Mutating a nanobody against a clostridial aspartate kinase

A phenylalanine on a helix is the most distinctive residue of the site studied here, on aspartate kinase from Clostridia. Aliphatic and acidic side chains share its helix, and the edge of a β-strand runs alongside. The binder is a nanobody, the single variable domain of a heavy-chain antibody. Every structure and outcome below is a computed estimate, not a laboratory measurement.

Target sequence, possibly one domain of the enzyme: MSKFNPVIKTCEDVTLIKLMNVPSDMVFIGEVFGKIAELSVDVNMISLSEKSNRSVLAFTVKDDDFIKTVEYTSKLKDGSVKPIVSSGNCIISIVDVAMENAPGVAARVFKTLAEANVQIMLITTSESQISVLVTRADFDDAVDSLSRQFV

Starting nanobody: QVQLVESGGGSVQAGGSLRLSCAASGSTSSIKGIGWFRQAPGKEREGVAALIPRYGVLYYANSVKGRFTVSLDNAKNTVYLQMNSLKPEDTALYYCAASLRLSPRVLDEGRMDYWGQGTQVTVSA

Computed backbone of the complex, before any changes:
Amino acid sequence: MSKFNPVIKTCEDVTLIKLMNVPSDMVFIGEVFGKIAELSVDVNMISLSEKSNRSVLAFTVKDDDFIKTVEYTSKLKDGSVKPIVSSGNCIISIVDVAMENAPGVAARVFKTLAEANVQIMLITTSESQISVLVTRADFDDAVDSLSRQFV
Amino acid sequence: QVQLVESGGGSVQAGGSLRLSCAASGSTSSIKGIGWFRQAPGKEREGVAALIPRYGVLYYANSVKGRFTVSLDNAKNTVYLQMNSLKPEDTALYYCAASLRLSPRVLDEGRMDYWGQGTQVTVSA
Repeated sequence: MSKFNPVIKTCEDVTLIKLMNVPSDMVFIGEVFGKIAELSVDVNMISLSEKSNRSVLAFTVKDDDFIKTVEYTSKLKDGSVKPIVSSGNCIISIVDVAMENAPGVAARVFKTLAEANVQIMLITTSESQISVLVTRADFDDAVDSLSRQFV
Repeated sequence: QVQLVESGGGSVQAGGSLRLSCAASGSTSSIKGIGWFRQAPGKEREGVAALIPRYGVLYYANSVKGRFTVSLDNAKNTVYLQMNSLKPEDTALYYCAASLRLSPRVLDEGRMDYWGQGTQVTVSA
């Protein structure tokens, strides 16, 4: 039986792009990421929050892909779609294939980071991975506290 | 050459609002990024909010998200910082700064080519 024994992976120099007031239309969302893929931009984290007929679409790119990404997104003509950007951030991922059999891991991540006064900018999760986006300023504290909790 | 002049600083009670202005003059078409930094006593200067005019891209430090808004009036070459729900921790000397280089790190102090003189913001409990 596999025990939960995660590894912590990190990725630095990450830009968060938030597109505010995006149409709640999956054809539009698909076109956005289709164009980003055509630009050879690697997207690591995606979050979509719906509010009635408007959404907030948030995603991460590497800092080096920032300019070509915003050149595209700045041309989106859906009225009040306005990008908000945060650069120089870090992704911390807790990775273990046994995670699907270990309930409560996300709760431990939230509690650990809250106790360390680390703000989570974005969080994504899968069956084998939890990833959080944090500022560079919070990065060392976040890695240290998560390592102490999980490694 | 670019010149930046800040105004709108002052004293306000916690929970209050202030609006800072930064008037840009000179070779303003060369500006690729422009925004606001602050320095509290005994602390390093930090980026607060900025924008890239060409793309309409906005930047905010985590500590001010939801409370501060940066905007640009192109006709007046003036950048504004609307500061709402002010806290004593927001007390600082606020600087306007401009970069001639396009970069994803527009809130990085080292990327700025021109600085204003600063305007004081004091938030009392």

Residues are numbered sequentially along each chain, not by an antibody scheme. In the starting model, the nanobody's CDR2 loop spans the helix and the strand. Its I52 and Y59 meet the phenylalanine, target F66, and its Y55 lies farther along the helix. Nanobody V57 fits between target V70, P83 and V85, Y59 also reaches V85, and framework Y60 rests on target I84. The CDR3 loop contributes L102, P104 and R105.

Each round makes one mutation in the nanobody and compares the variant with the reference, meaning the best design so far. At first this is the starting sequence.

Round 1. M112Y, in CDR3, is strongly disfavored by the calculation. M112 has no steady contact with the target, yet the tyrosine variant cannot be placed on the target with confidence. The contacts do not explain this. One possibility is that a rigid ring in place of flexible methionine disturbs the way CDR3 folds against the nanobody.

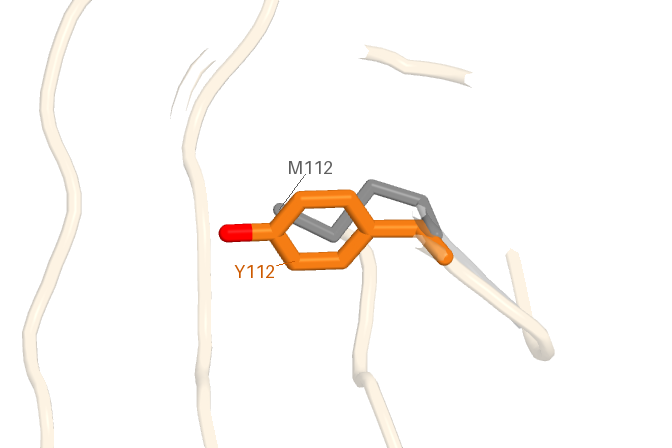
M112Y, with the old side chain in gray and the new one in orange; target residues, blue in these close-ups, are too distant to be drawn here. These views use one predicted model apiece and draw its polar contacts as dashes; the discussion ignores those that don't recur across predictions.

Round 2. P104T, also in CDR3, is predicted to be very damaging. The proline ring lies against target D63 and F66, while its backbone forms a hydrogen bond to target S87. With threonine, no reliable binding arrangement emerges. Threonine branches at its β-carbon, right beside the main chain, and that shape may suit poorly a place where the loop comes so close to the target.

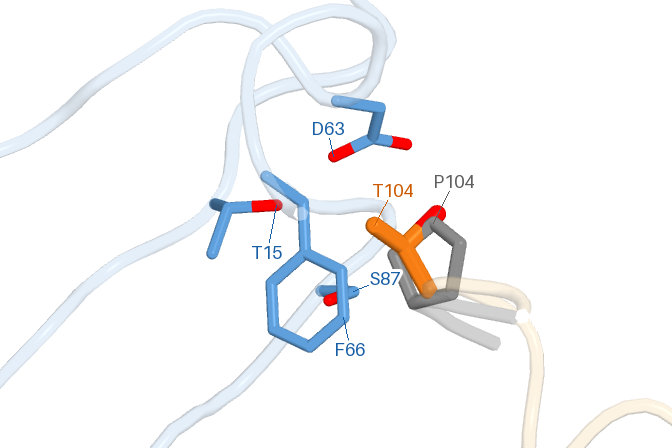
P104T with target T15, D63, F66 and S87.

Round 3. With I52S in CDR2, the nanobody is expected to be a weaker binder. Isoleucine offers a nonpolar surface to the ring of target F66, whereas serine is short and polar. The variant's position on the target is uncertain, so its contacts cannot be read, but the loss of hydrophobic cover for F66 is a reasonable explanation.

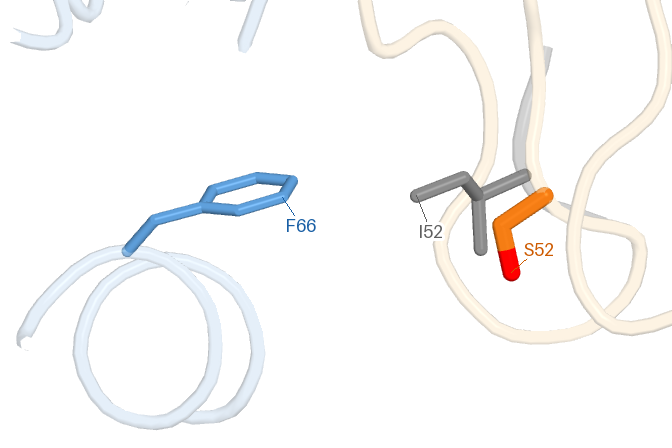
I52S with target F66.

Round 4. R111A, in CDR3, is favored by the calculation and gives a new reference. Neither arginine nor alanine at this position holds a steady contact with the target. The visible difference is elsewhere, as nanobody R105 now rests against target G88. Removing a long, charged side chain may let the loop settle differently, although the contacts do not establish that as the cause.

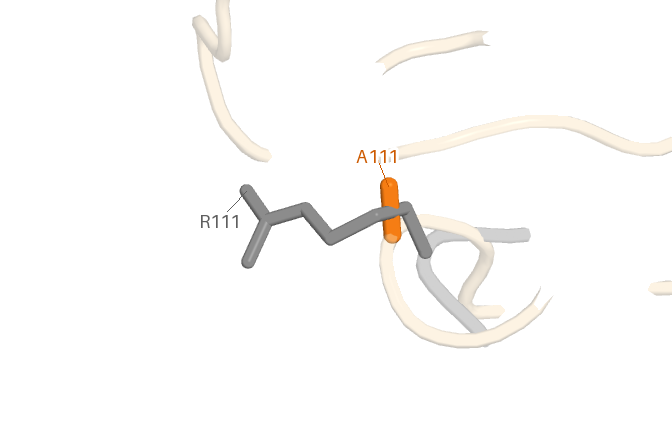
R111A, with no target residue near enough to be drawn.

Round 5. M112Y, now made alongside A111, is again expected to give a much weaker binder. As in round 1, a methionine with no lasting target contact is replaced, and the modelled complex becomes unreliable. Shortening the neighboring side chain does not rescue the tyrosine, which suggests that the difficulty belongs to position 112 itself.

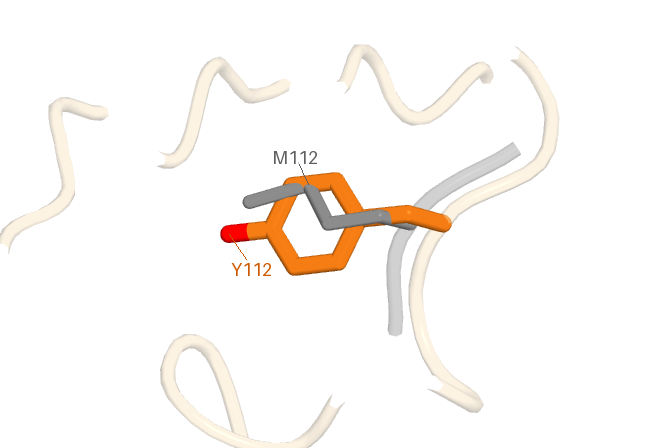
M112Y in the design carrying A111, with no target residue within drawing range.

Round 6. D108E, in CDR3, is predicted to be tolerated, with essentially no change, and the reference keeps its aspartate. Glutamate preserves the negative charge and adds one methylene group. Neither residue engages the target consistently, so the extra reach probably has nothing to act on.

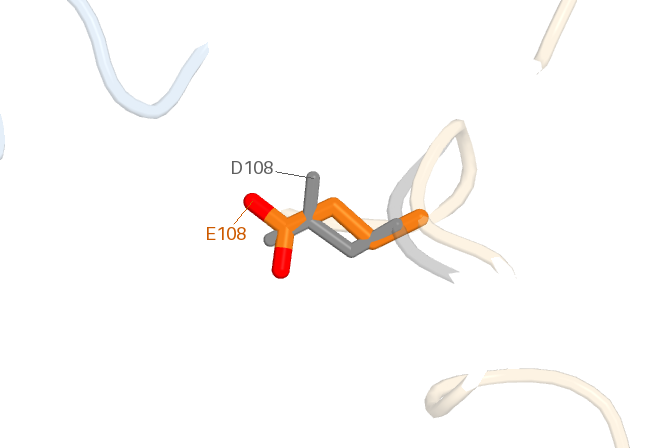
D108E, with no target residue close enough to appear.

Round 7. The calculation heavily disfavors R105T, another CDR3 mutation. In the reference, this arginine forms salt bridges with target D13 and D63 and leans on target G88. Threonine only grazes target S87 and G88. It has neither the length nor the positive charge to pair with the aspartates, and losing those pairings plausibly accounts for the result.

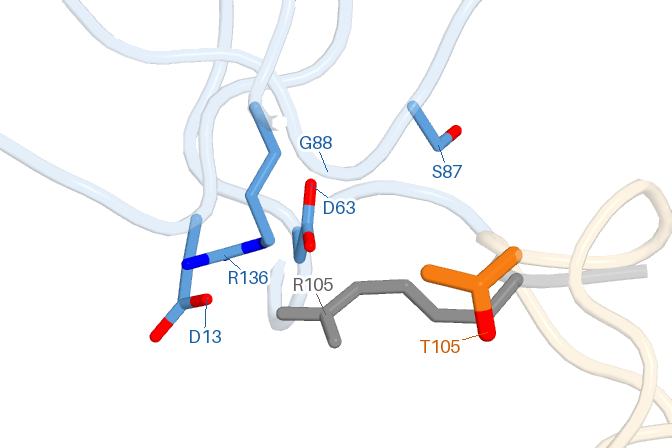
R105T with target D13, D63, S87, G88 and R136.

Round 8. P104W is expected to weaken binding greatly. The compact proline fits against target D63 and F66, with its backbone bonded to target S87, but the tryptophan variant finds no dependable placement. A large ring might seem a natural partner for F66. Here, however, the indole probably needs more room than is available between the target's helix and its S87 loop.

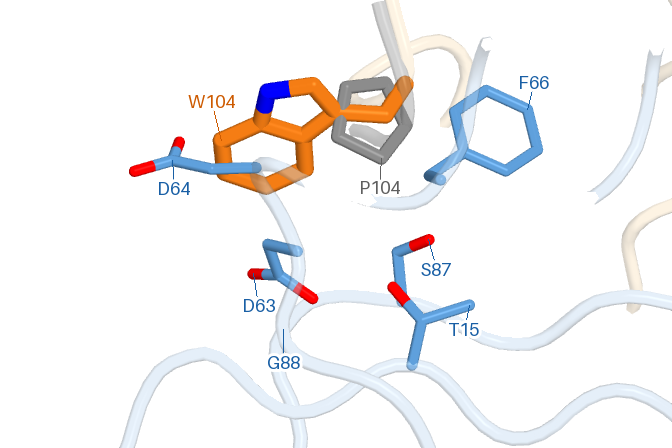
P104W with target T15, D63, D64, F66, S87 and G88.

Round 9. L58R, in CDR2, is predicted to be damaging. Residue 58 makes backbone-to-backbone hydrogen bonds with target P83 and V85, in the manner of neighboring strands in a β-sheet. Arginine retains these bonds, so the contacts leave the decline unexplained. Its positive charge may be unwelcome near target K82, or leucine may better support the nanobody's own strand.

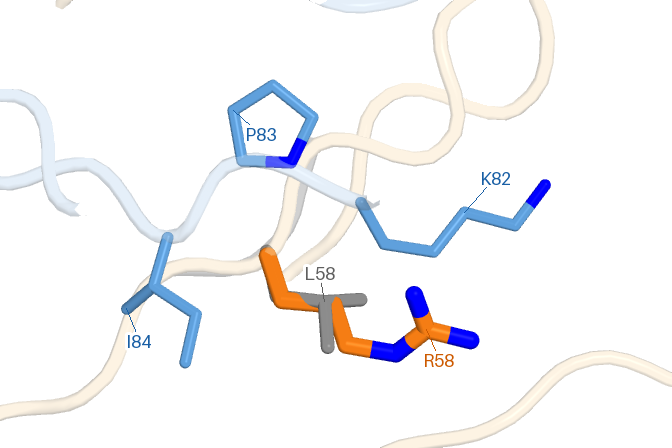
L58R with target K82, P83 and I84.

Round 10. Y55W, in CDR2, is neither favored nor disfavored by the calculation, so tyrosine stays. The tyrosine ring lies along the target helix, over V70, E71 and S74. Tryptophan covers the same residues and extends to target I67. Either flat ring appears to serve on this surface, and the added contact brings no predicted gain.

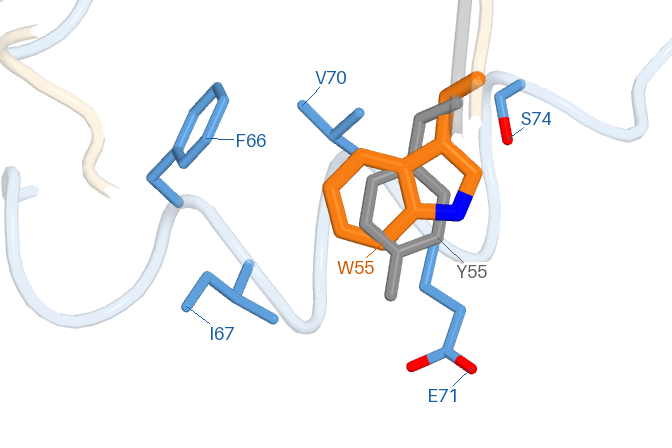
Y55W with target F66, I67, V70, E71 and S74.

Round 11. P104T, this time in the design carrying A111, is once more predicted to be severely damaging. Proline's fit against target D63 and F66 and its backbone bond to target S87 give way to a complex that cannot be modelled with confidence. Agreement with round 2 suggests a local problem with threonine, whichever of the tested residues occupies position 111.

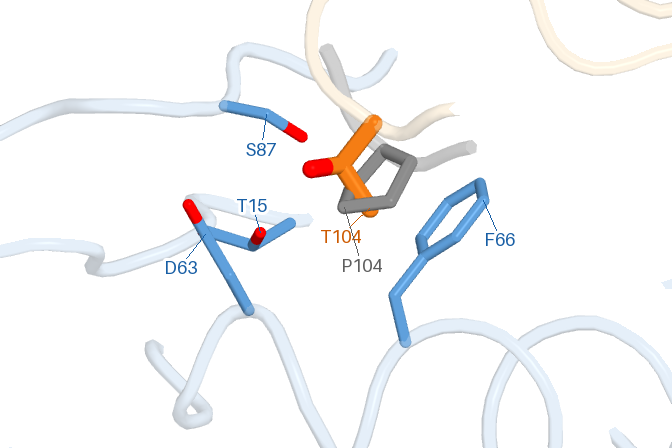
P104T in the design carrying A111, with target T15, D63, F66 and S87.

Round 12. P104N is predicted to be advantageous, and the variant becomes the reference. Like proline, asparagine touches target F66 and keeps the backbone hydrogen bond to target S87. It gives up the contact with target D63, but lies against S87 and adds a hydrogen bond to target T15. Nanobody R105 meanwhile loses its contact with target G88. The new hydrogen bond is a likely source of the gain. Polarity alone is evidently not enough, since threonine is polar too. Asparagine is much smaller than tryptophan and unbranched at the β-carbon, which may let it fit while presenting its amide to T15.

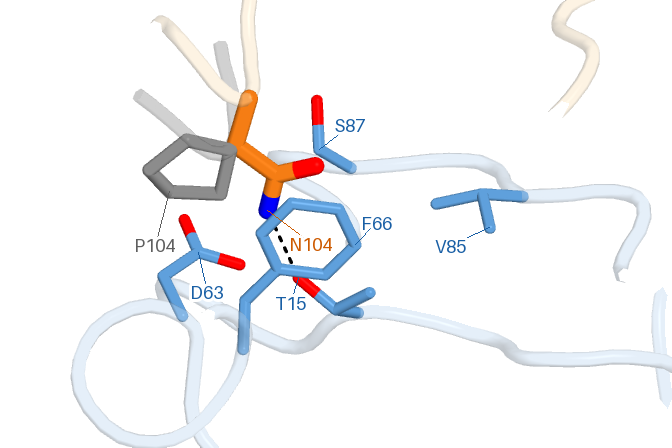
P104N with target T15, D63, F66, V85 and S87.

Round 13. The I52T variant is expected to be a far weaker binder. Isoleucine rests on target F66, and with threonine the nanobody's placement is no longer trustworthy. Threonine keeps the β-branch but is shorter and carries a hydroxyl. Taken with serine in round 3, this suggests that F66 needs a sizable nonpolar partner here and that branching alone is insufficient.

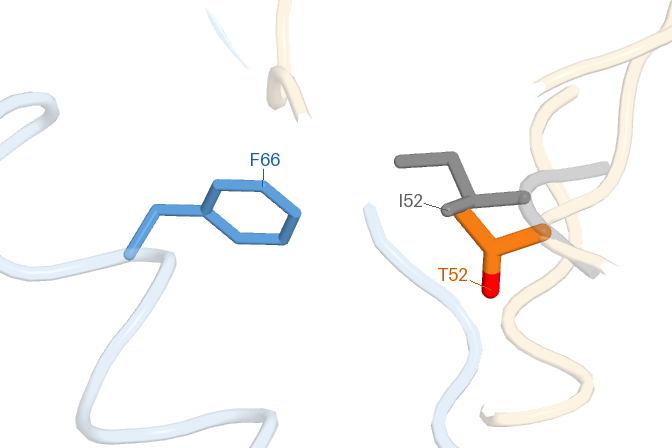
I52T with target F66.

Round 14. G56T, in CDR2, is sharply disfavored by the calculation. The glycine only brushes target K82 and P83, and the threonine variant yields no convincing complex. Such light contact is unlikely to explain so large an effect. Glycine can adopt backbone angles that are costly for threonine, and it may be needed for the turn between nanobody Y55 and V57. A side chain here might also crowd the target strand.

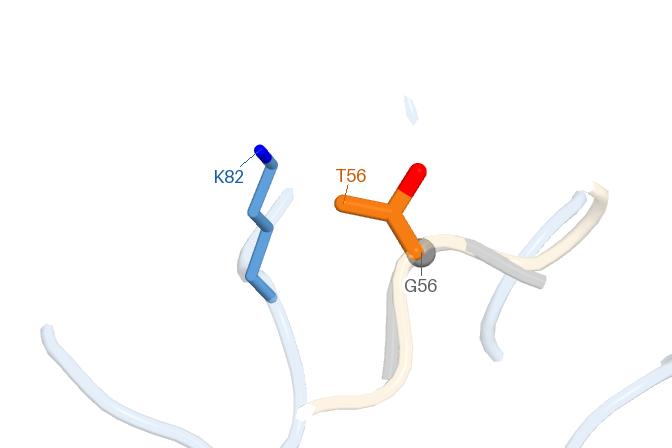
G56T, with the variant laid onto the earlier design's pose and target K82 drawn.

Round 15. L102I, in CDR3, is expected to give a stronger binder and is carried into the reference. Leucine sits against target I67, whereas isoleucine makes only glancing contact with it. The prediction therefore improves as the direct contact diminishes, and the contacts do not say why. The residues are isomers, so moving the branch toward the backbone may favor a more suitable loop shape.

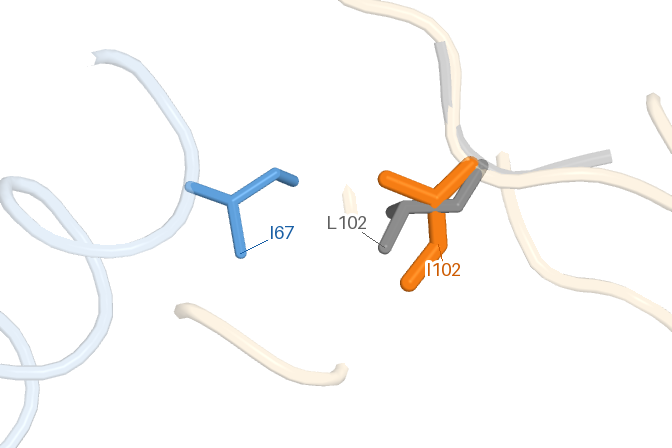
L102I with target I67.

Round 16. N104P, which restores the original residue, is disfavored by the calculation. Proline still meets target F66 and keeps the backbone bond to target S87, but loses asparagine's hydrogen bond to target T15 and its packing against S87. Nanobody R105 regains its contact with target G88, without making up the difference. This reversal supports round 12 and shows that the computed preference for asparagine holds with I102 present.

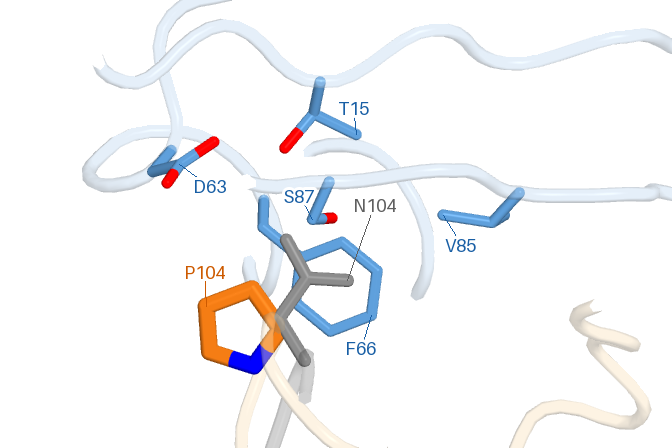
N104P with target T15, D63, F66, V85 and S87.

Round 17. R54K, in CDR2, is predicted to be tolerated but brings no real improvement, and arginine is retained. Both side chains are long and positively charged, and neither maintains contact with the target. A conservative exchange at such a position presumably leaves the interface much as it was.

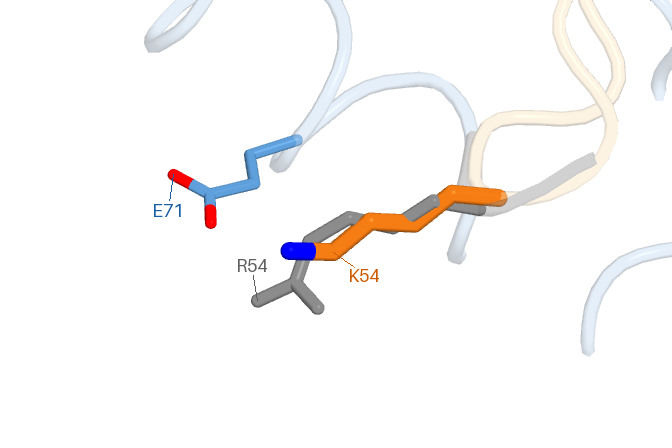
R54K with target E71.

Round 18. Y55I is predicted to be highly damaging. Tyrosine spreads over target V70, E71 and S74, while the isoleucine variant has no well-defined position on the target. Because tryptophan is accepted here and isoleucine is not, hydrophobic character alone seems inadequate. This stretch of helix probably calls for the breadth and reach of an aromatic ring.

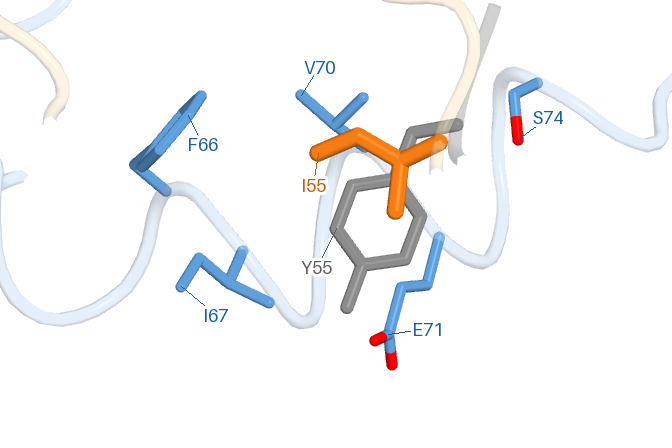
Y55I with target F66, I67, V70, E71 and S74.

The best design is the reference established in round 15, which combines R111A, P104N and L102I. It is expected to be a much stronger binder than the starting nanobody, and its interface is modelled with confidence.

Final nanobody: QVQLVESGGGSVQAGGSLRLSCAASGSTSSIKGIGWFRQAPGKEREGVAALIPRYGVLYYANSVKGRFTVSLDNAKNTVYLQMNSLKPEDTALYYCAASLRISNRVLDEGAMDYWGQGTQVTVSA

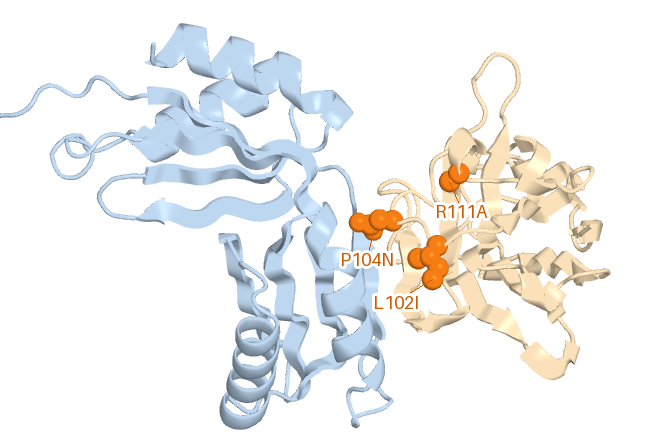
The whole final complex, with the target in pale blue, the nanobody in pale orange and the side chains that differ from the start as orange spheres.

The final model keeps the original CDR2 contacts and includes the hydrogen bond from nanobody N104 to target T15. It also places like charges close together, with nanobody K65 near target K18 and, as at the start, nanobody R105 near target R136. The earlier salt bridges from R105 to target D13 and D63 do not appear in it, so their importance in the final design is uncertain.

Against this target, the predictions favor a nonpolar surface around F66, combined with backbone pairing to the strand at P83 and V85. On the nanobody, that means isoleucine at 52, an aromatic ring at 55, glycine at 56 and leucine rather than arginine at 58. Nanobody V57, Y59 and Y60 complete this surface, although no round tests them. In CDR3, the predictions favor asparagine at 104, where it reaches target T15, F66 and S87, and arginine over threonine at 105. They also prefer isoleucine at 102 and alanine at 111, for reasons the contacts leave open. The choices to avoid, by the same calculations, are small polar residues at 52, isoleucine at 55, threonine at 56, threonine or tryptophan at 104, and tyrosine in place of methionine at 112.